A binder to this site on the DUF1905 domain-containing protein from Actinomycetes faced a mixed chemical problem. Aromatic side chains lay beside glycine-rich backbone and positively charged lysines, so one antibody surface had to accommodate rings, polar groups and charges together. All structures here were modeled, and every effect on binding is a prediction drawn from them, not a measurement.

Target sequence: MEATFDGELIYWRGPSPWHFVRVPDAVADAIHAEAAELTYGWGCIPASVRTGDTTWTTSLFPKDGSYLVPVKFAVLRAEELDLGDMVRLTLRIGPTTR

Starting antibody Fv: VH: QVQLVQSGAEVKKPGASVKVSCKASGYTFTKHNIHWVRQAPGQGLEWVGWINPNSGKTFYAQKFRGRVTMTRDTSISTAYMELSRLRSDDTAVYYCARLSRSDDGGPGWLDPWGRGTLVTVSS VL: QAVLTQPPSVSGAPGQRVTISCTGSSSNIGDGYSVHWYQQLPGTAPKLLIYENNKRPSGVPDRFSGSKSGTSASLAITGLQAEDEADYYCQSYDDSIHGGVFGGGTQLTVL

The two are predicted to dock like this:
């Protein structure tokens, strides 16, 4: 599946401090519908994400009934993103993620 | 208590197949993935693949694709791994392990592990 | 071979402190993924020792500790005891393969 949405760049202080964008509920519902086929082999969902001119490979973290999209440091630097910025993400999940 | 009980040791000839079982108890079987990891004598741990016991979905390490099949029977809380066209370098202890996950949603870790099933392939 | 690099062996005398390193890359530990540690006593299955970098399961003594920085992690054992003689494996997650990755293992010898 593919989805485009806006979200706020946040910082999560879990065991692995990360910058994330939370997936909106409507998109999260679409991911839930496919979750059995996408599977939680290691507890997260492989994904390809794009913002601006940068595409990266990551894994979605299931959290609080939705998913968190990790935004890697190299992406923050390339797209000049800071905490609190609203960012537009294009998310792809499934066997053909690129 | 959470535990995984594996089937007993197997001796096979090259070209044969083996099917190892892993019976879970002490938790809801369908809520945790089962991973299979092998260890050749004197070697480190080698990940083989996983199965989601709820959906039956599997994913195999590239090295084993075409030779490994993972299945489960939810009525008896048991996962299976079958490896075909066995070679002498498939001699290893095969472990099943349950995926435990972080409350933070990140990738999980393996706990507990089964005691392992020795598969010996010799001509 | 192993995606995560560990020294093949380490040793220490009873009562000493030893550390075991686990070095990854920007696609695993360097991306912020947590590190877990397993202890494998001779002739037994691996057992969870440390999870999520520095957390101990119930029953693991506090002389075992973990840390993570940059692309590397470390397992520290203080007050070394003969029963700590085992193989130790680190494990993390790697986005280039979308899966768990292991270190090659470290054999700890207690002198």
């Amino acid at each position: 599946m593919e989805a485009t949405f806006d979200g706020e760049l946040i910082y999560w202080r879990g065991p692995s401090p990360w910058h994330f964008v939370r997936v909106p509920d409507a998109v999260a519902d679409a991911i839930h519908a496919e979750a059995a086929e996408l599977t939680y082999g290691w507890g997260c969902i492989p994904a390809s994400v794009r913002t601006g001119d940068t595409t990266w490979t990551t894994s979605l973290f299931p959290k609080d009934g939705s998913y968190l999209v990790p935004v890697k440091f190299a992406v923050l630097r390339a797209e000049e993103l800071d905490l609190g910025d609203m960012v537009r993400l294009t998310l792809r999940i499934g066997p053909t993620t690129r | 208590q959470v535990q995984l009980v594996q089937s007993g040791a197997e001796v096979k000839k090259p070209g044969a197949s083996v099917k190892v079982s892993c019976k879970a108890s002490g938790y809801t079987f369908t809520k945790h993935n089962i991973h299979w990891v092998r260890q050749a004598p004197g070697q480190g741990l080698e990940w083989v693949g996983w199965i989601n016991p709820n959906s039956g979905k599997t994913f195999y390490a590239q090295k084993f694709r075409g030779r490994v099949t993972m299945t489960r029977d939810t009525s008896i809380s048991t996962a299976y791994m079958e490896l075909s066209r066995l070679r002498s370098d498939d001699t290893a202890v095969y472990y099943c392990a349950r995926l435990s996950r972080s409350d933070d949603g990140g990738p999980g870790w393996l706990d507990p592990w089964g005691r392992g099933t020795l598969v010996t392939v010799s001509s | 071979q192993a995606v995560l690099t560990q020294p093949p062996s380490v040793s220490g005398a009873p009562g000493q402190r030893v550390t075991i390193s686990c070095t990854g890359s920007s696609s695993n530990i360097g991306d912020g993924y947590s590190v877990h540690w397993y202890q494998q006593l001779p002739g037994t299955a691996p057992k969870l020792l440390i999870y999520e970098n520095n957390k101990r399961p119930s029953g693991v003594p506090d002389r075992f500790s973990g840390s993570k920085s940059g692309t590397s992690a470390s397992l520290a054992i203080t007050g070394l005891q003969a029963e700590d003689e085992a193989d130790y494996y680190c494990q993390s997650y790697d986005d280039s393969i979308h899966g768990g990755v292991f270190g090659g293992g470290t054999q700890l010898t207690v002198l």

H: and L: mark the antibody's heavy and light chains, each numbered sequentially, while target residues carry no prefix. At the outset, the heavy chain covered the loop from T39 to C44, and the light chain reached W18, the strand around S59, and K72. This design served as the initial running best.

The first step, H:W50Q + L:G32I, underperformed the running best in silico. In CDR-H2, tryptophan had rested against T39 and G41, whereas glutamine met Y40 and G41. In CDR-L1, isoleucine added contacts with W18, F61 and P70, but its backbone hydrogen bond moved from W18 to S16, and L:Y33 lost touch with W18. New contacts, including further bonds to S16, apparently did not repay the rearrangement, though neither change could be blamed alone.

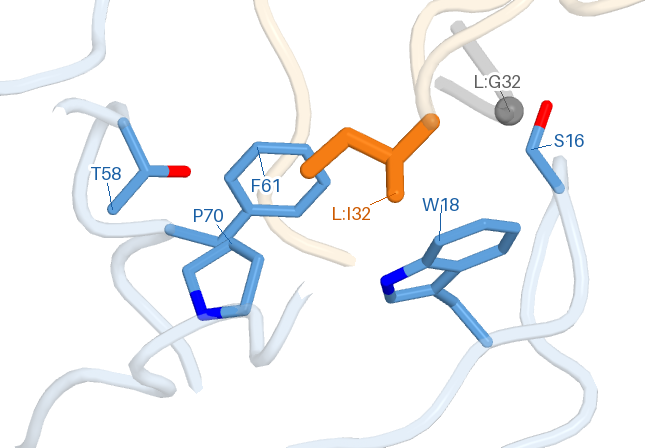
L:G32I is shown near S16, W18, F61 and P70, with the old side chain gray, the new one orange and target residues blue. The close-ups each come from a single predicted structure, whose polar contacts are dashed; a bond that most other predictions lack is treated as absent in the text.

H:G105Y + L:Y93S underperformed by a wide margin and yielded no reliable model of the complex. H:G105 in CDR-H3 had only grazed the target, while L:Y93 in CDR-L3 had lain against W42 and C44 and hydrogen-bonded to S59. Serine kept a hydroxyl but lacked the ring's surface and reach, and the added bulk in CDR-H3 may also have hurt.

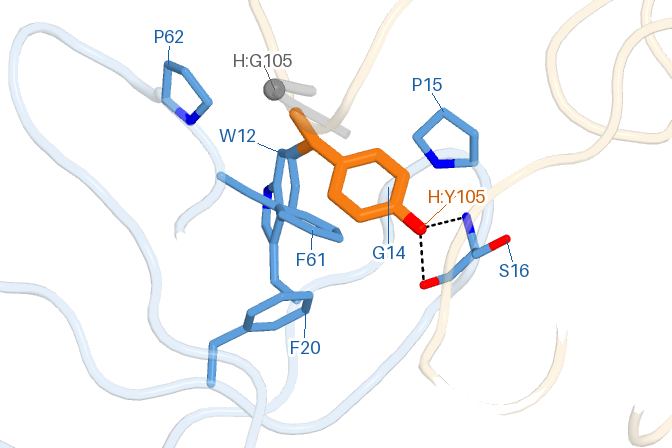
H:G105Y appears with W12, P15, F61 and P62.

On its own, L:D95I greatly underperformed the running best. This CDR-L3 aspartate had touched T58, hydrogen-bonded to S59 and formed a salt bridge with K72. The variant could not be placed with confidence, but an isoleucine side chain can make neither polar interaction, which probably explained the loss.

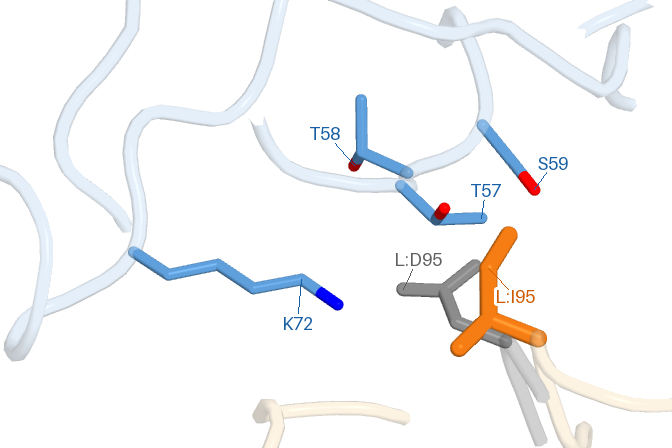
L:D95I is overlaid on the earlier pose beside T58, S59 and K72.

The charge reversal H:D104R also underperformed badly in silico. The CDR-H3 aspartate had sat against P15 and paired with K63. Arginine would bring a positive charge toward that lysine, making repulsion a plausible cause, although its actual position remained uncertain.

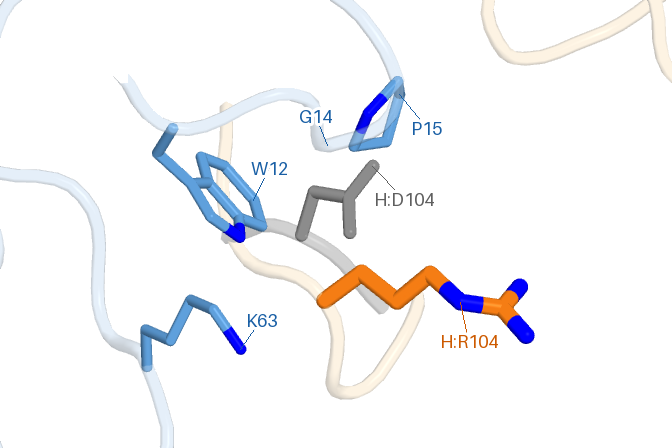
H:D104R is drawn with W12, G14, P15 and K63.

With L:D31A + L:D95L, the design underperformed heavily and had no dependable binding geometry. Both aspartates, in CDR-L1 and CDR-L3, had formed salt bridges with K72, and the nonpolar replacements removed both partners. This agreed with L:D95I, but left the separate worth of L:D31 unknown.

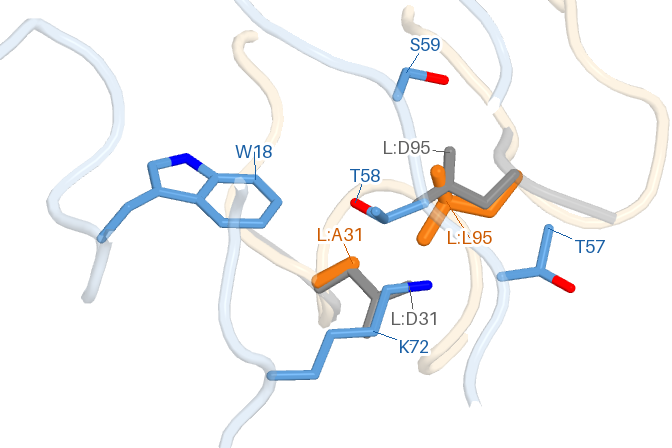
L:D31A + L:D95L is superimposed on the earlier pose near W18, S59 and K72.

Next, H:S55K + L:Y93V underperformed by a large margin. H:S55 in CDR-H2 had merely brushed A36, whereas valine in CDR-L3 removed both the ring beside W42 and the hydroxyl bonded to S59. Losing tyrosine seemed the likelier cause, but a paired change without a trustworthy structure could not establish that.

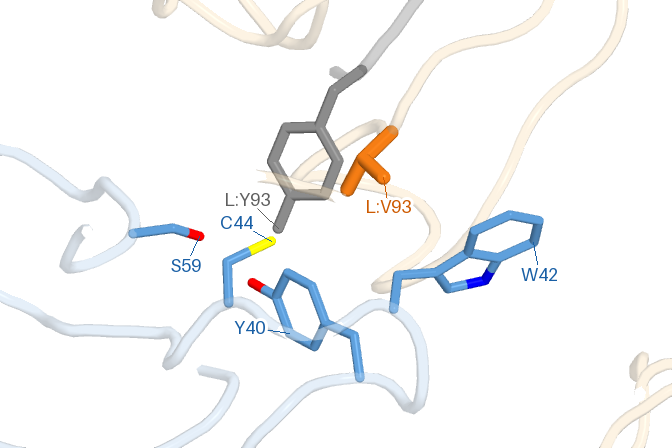
L:Y93V is seen with Y40, W42, C44 and S59.

H:L99F + L:K55L underperformed severely in silico, leaving the binding mode unresolved. The CDR-H3 leucine had nestled against W42, while the CDR-L2 lysine had scarcely reached P15. Phenylalanine preserved hydrophobic character, but its larger, rigid ring may have crowded the space around W42.

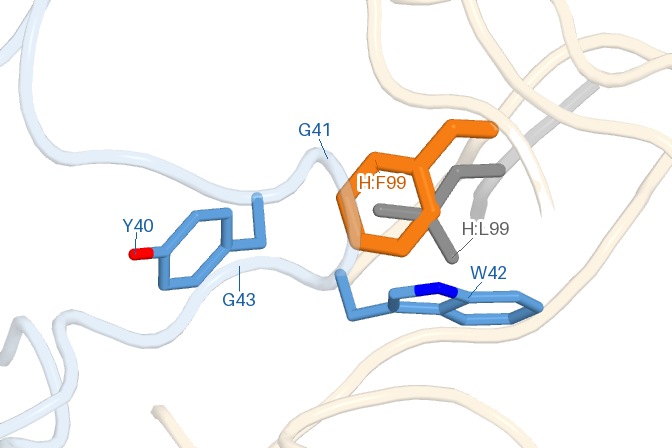
H:L99F is shown beside the target loop from Y40 to G43.

The pair H:H35Q + H:K57N likewise underperformed greatly. In CDR-H1, histidine had both hydrogen-bonded to the G41 backbone and leaned on W42, while the CDR-H2 lysine had contacted T39. Glutamine can form hydrogen bonds but has no ring, so it perhaps could not do both jobs. No reliable structure emerged to test that idea.

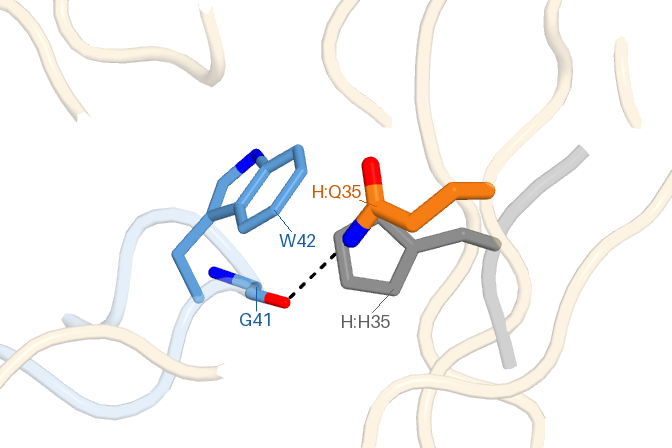
H:H35Q appears next to G41 and W42.

Combining H:K57L + L:Q91F gave a design that underperformed by far and could not be confidently positioned. It replaced the lysine beside T39 and a CDR-L3 glutamine that had bordered W42. Crowding by phenylalanine was again conceivable, but so was a cost from losing H:K57, which this step shared with the previous one.

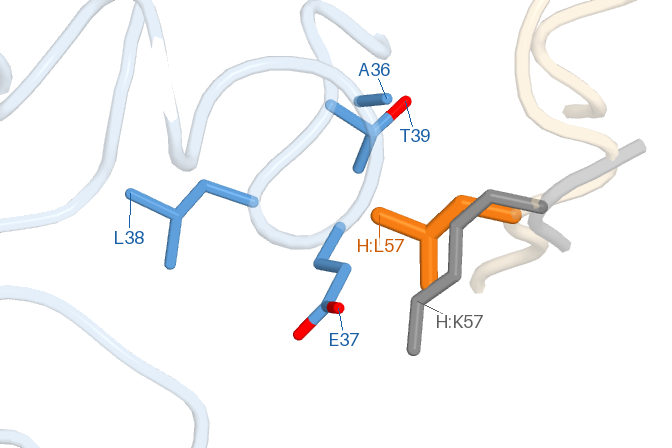
H:K57L is laid onto the earlier pose alongside A36, E37, L38 and T39.

L:K55F + L:D95E underperformed in silico, though less severely than the nonpolar replacements of L:D95. Phenylalanine made no lasting target contact. Glutamate kept a hydrogen bond to S59 and added bonds to the backbone of T58 and S59, yet the K72 salt bridge disappeared. Its extra methylene may have put the same charge in a less useful place.

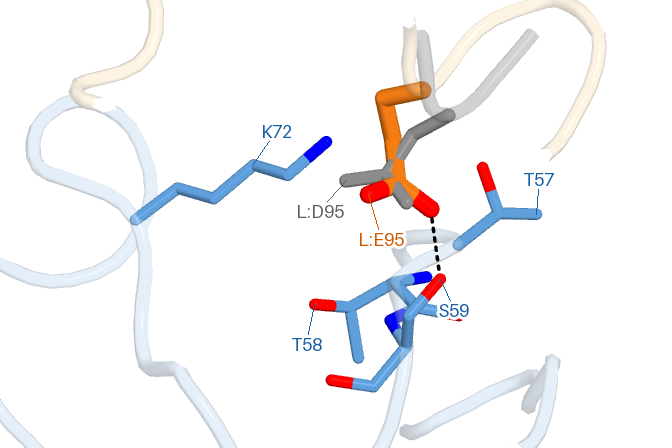
L:D95E is drawn with T57, T58, S59 and K72.

The single change L:H98M underperformed sharply. This CDR-L3 histidine had rested on P46 and T57, and a flexible methionine may have been a poor substitute for its flat, polar ring. With no credible model of the variant, the contacts did not explain why the loss was so large.

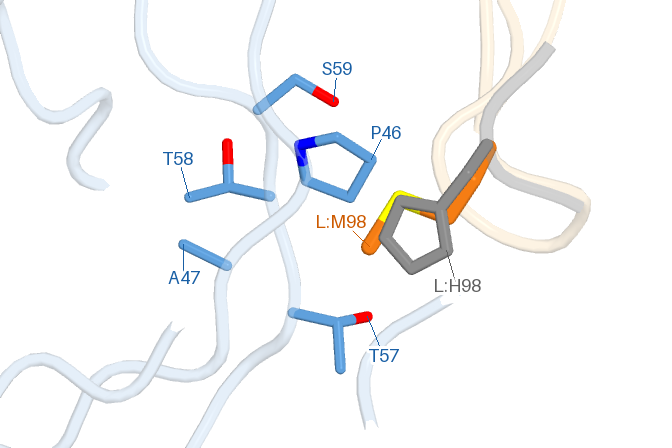
L:H98M is shown among P46, A47, T57, T58 and S59.

H:G105S greatly underperformed the running best and gave no settled pose. Glycine had made only glancing contact with G43, C44, F61 and P62, so lost interactions offered little explanation. Together with the earlier tyrosine variant, this suggested that CDR-H3 needed either glycine's backbone freedom or the room left by its missing side chain.

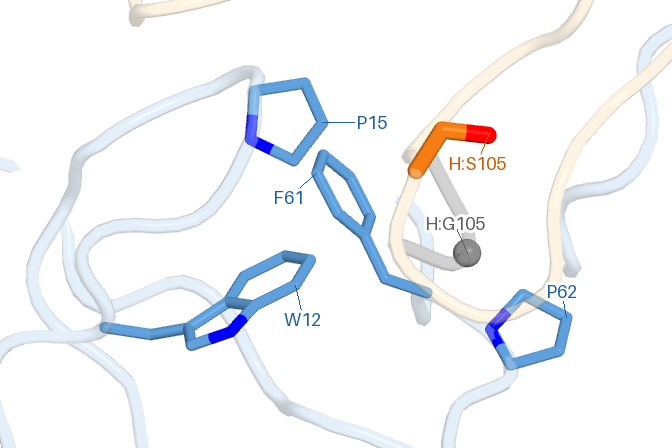
H:G105S appears near W12, P15, F61 and P62.

H:N33P + L:G99N outperformed the starting design in silico, and both changes were carried into the new running best. In CDR-H1, proline stayed against G41 but gave up asparagine's hydrogen bonds to the Y40 and G41 backbone. In CDR-L3, asparagine formed a hydrogen bond to W42, which glycine had hardly reached. The gain could have come from that bond, from proline stiffening its loop, or from both.

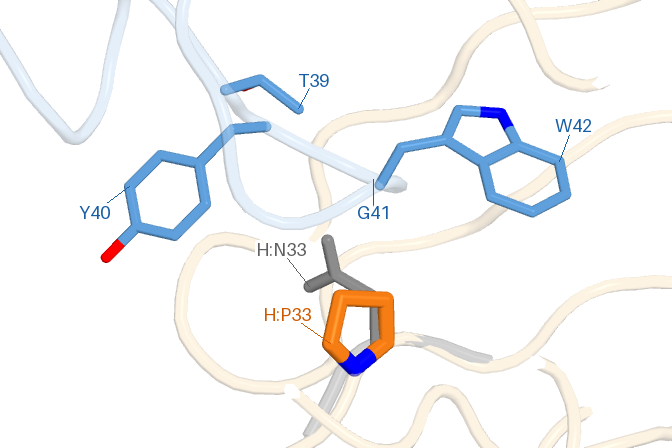
H:N33P is seen beside T39, Y40, G41 and W42.

Against this new running best, L:Y33W underperformed by a wide margin. The larger CDR-L1 ring retained tyrosine's contacts with W18 and F61 and extended to S59. Elsewhere, H:R101 gained a hydrogen bond to the G43 backbone, while L:H98 lost contact with T57. Tryptophan may have disturbed neighboring CDR-L3, but these modest shifts did not account for the size of the drop.

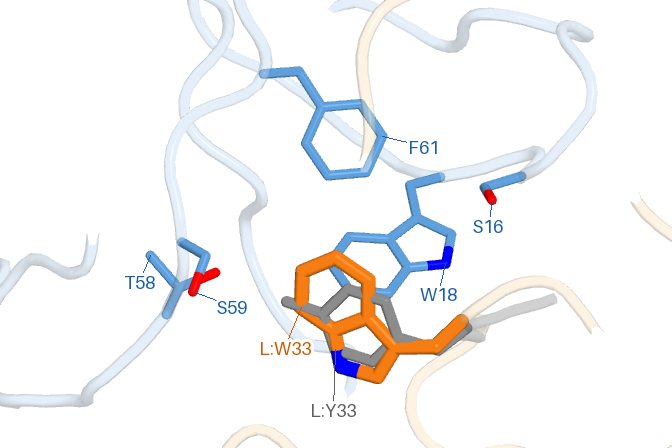
L:Y33W is drawn with S16, W18, S59 and F61.

L:Y93M underperformed heavily in silico, this time isolating the tyrosine's contribution. Methionine still touched W42 but lost the C44 contact and the S59 hydrogen bond. Farther away, backbone hydrogen bonds from H:D103 to K63 and from L:G32 to W18 vanished, as did the contact between L:Y33 and W18. Tyrosine's ring and hydroxyl thus seemed to steady the wider interface, consistent with the serine and valine variants.

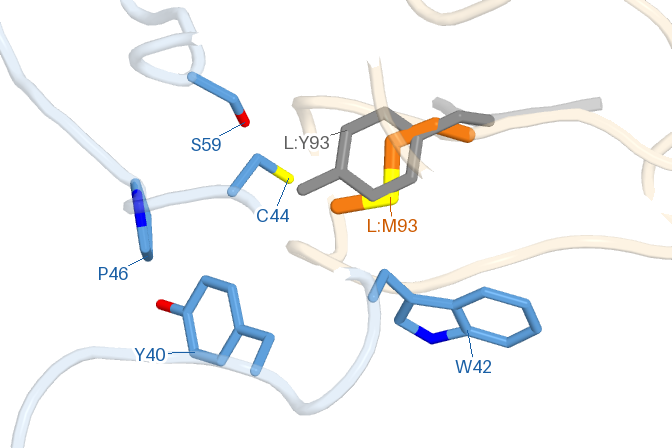
L:Y93M is shown with W42, C44, P46 and S59.

H:W50Y outperformed the running best in silico and was kept. In this background, the CDR-H2 tryptophan had contacted only G41. Tyrosine lay against both Y40 and G41 and hydrogen-bonded to the G41 backbone, suggesting that a ring with a polar tip suited this loop. Glutamine had touched the same residues without that bond, although in a different background and alongside another change.

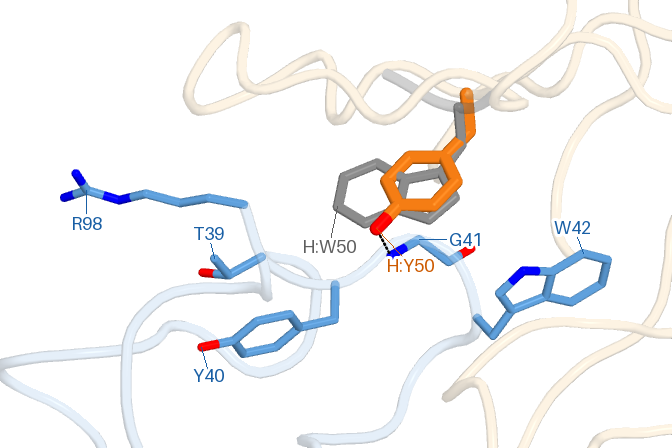
H:W50Y appears with T39, Y40, G41 and W42.

The overall best carried H:N33P + H:W50Y + L:G99N. It far outperformed the starting design in silico, and its interface was modeled with confidence.

Final antibody Fv: VH: QVQLVQSGAEVKKPGASVKVSCKASGYTFTKHPIHWVRQAPGQGLEWVGYINPNSGKTFYAQKFRGRVTMTRDTSISTAYMELSRLRSDDTAVYYCARLSRSDDGGPGWLDPWGRGTLVTVSS VL: QAVLTQPPSVSGAPGQRVTISCTGSSSNIGDGYSVHWYQQLPGTAPKLLIYENNKRPSGVPDRFSGSKSGTSASLAITGLQAEDEADYYCQSYDDSIHNGVFGGGTQLTVL

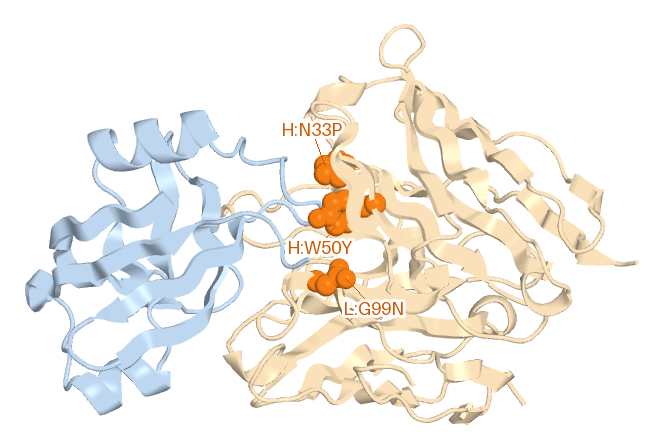
The whole complex shows the target in pale blue and the antibody in pale orange, with the changed side chains as orange spheres.

Taken together, the predictions favored a binder that enclosed W42 and satisfied the backbone around it. H:H35, H:L99, H:L110, L:Q91 and L:Y93 surrounded that tryptophan, while H:G108 and L:N99 hydrogen-bonded to it. The preferred residues included tyrosine at H:50 to bond with G41, tyrosine at L:93 to span W42 and S59, and proline at H:33 paired with asparagine at L:99.

Around this core, the models favored keeping the aspartates facing K72, most clearly L:D95, along with the rings of L:Y33 and L:H98 and glycine at H:105. Aspartate was also preferred to arginine at H:104, although in the final model it lay against W12 and P15 without its K63 salt bridge. The predictions argued against replacing these acids with nonpolar or positive residues, enlarging L:Y33, or trading interface rings for methionine. Less certainly, they also discouraged adding phenylalanine beside W42.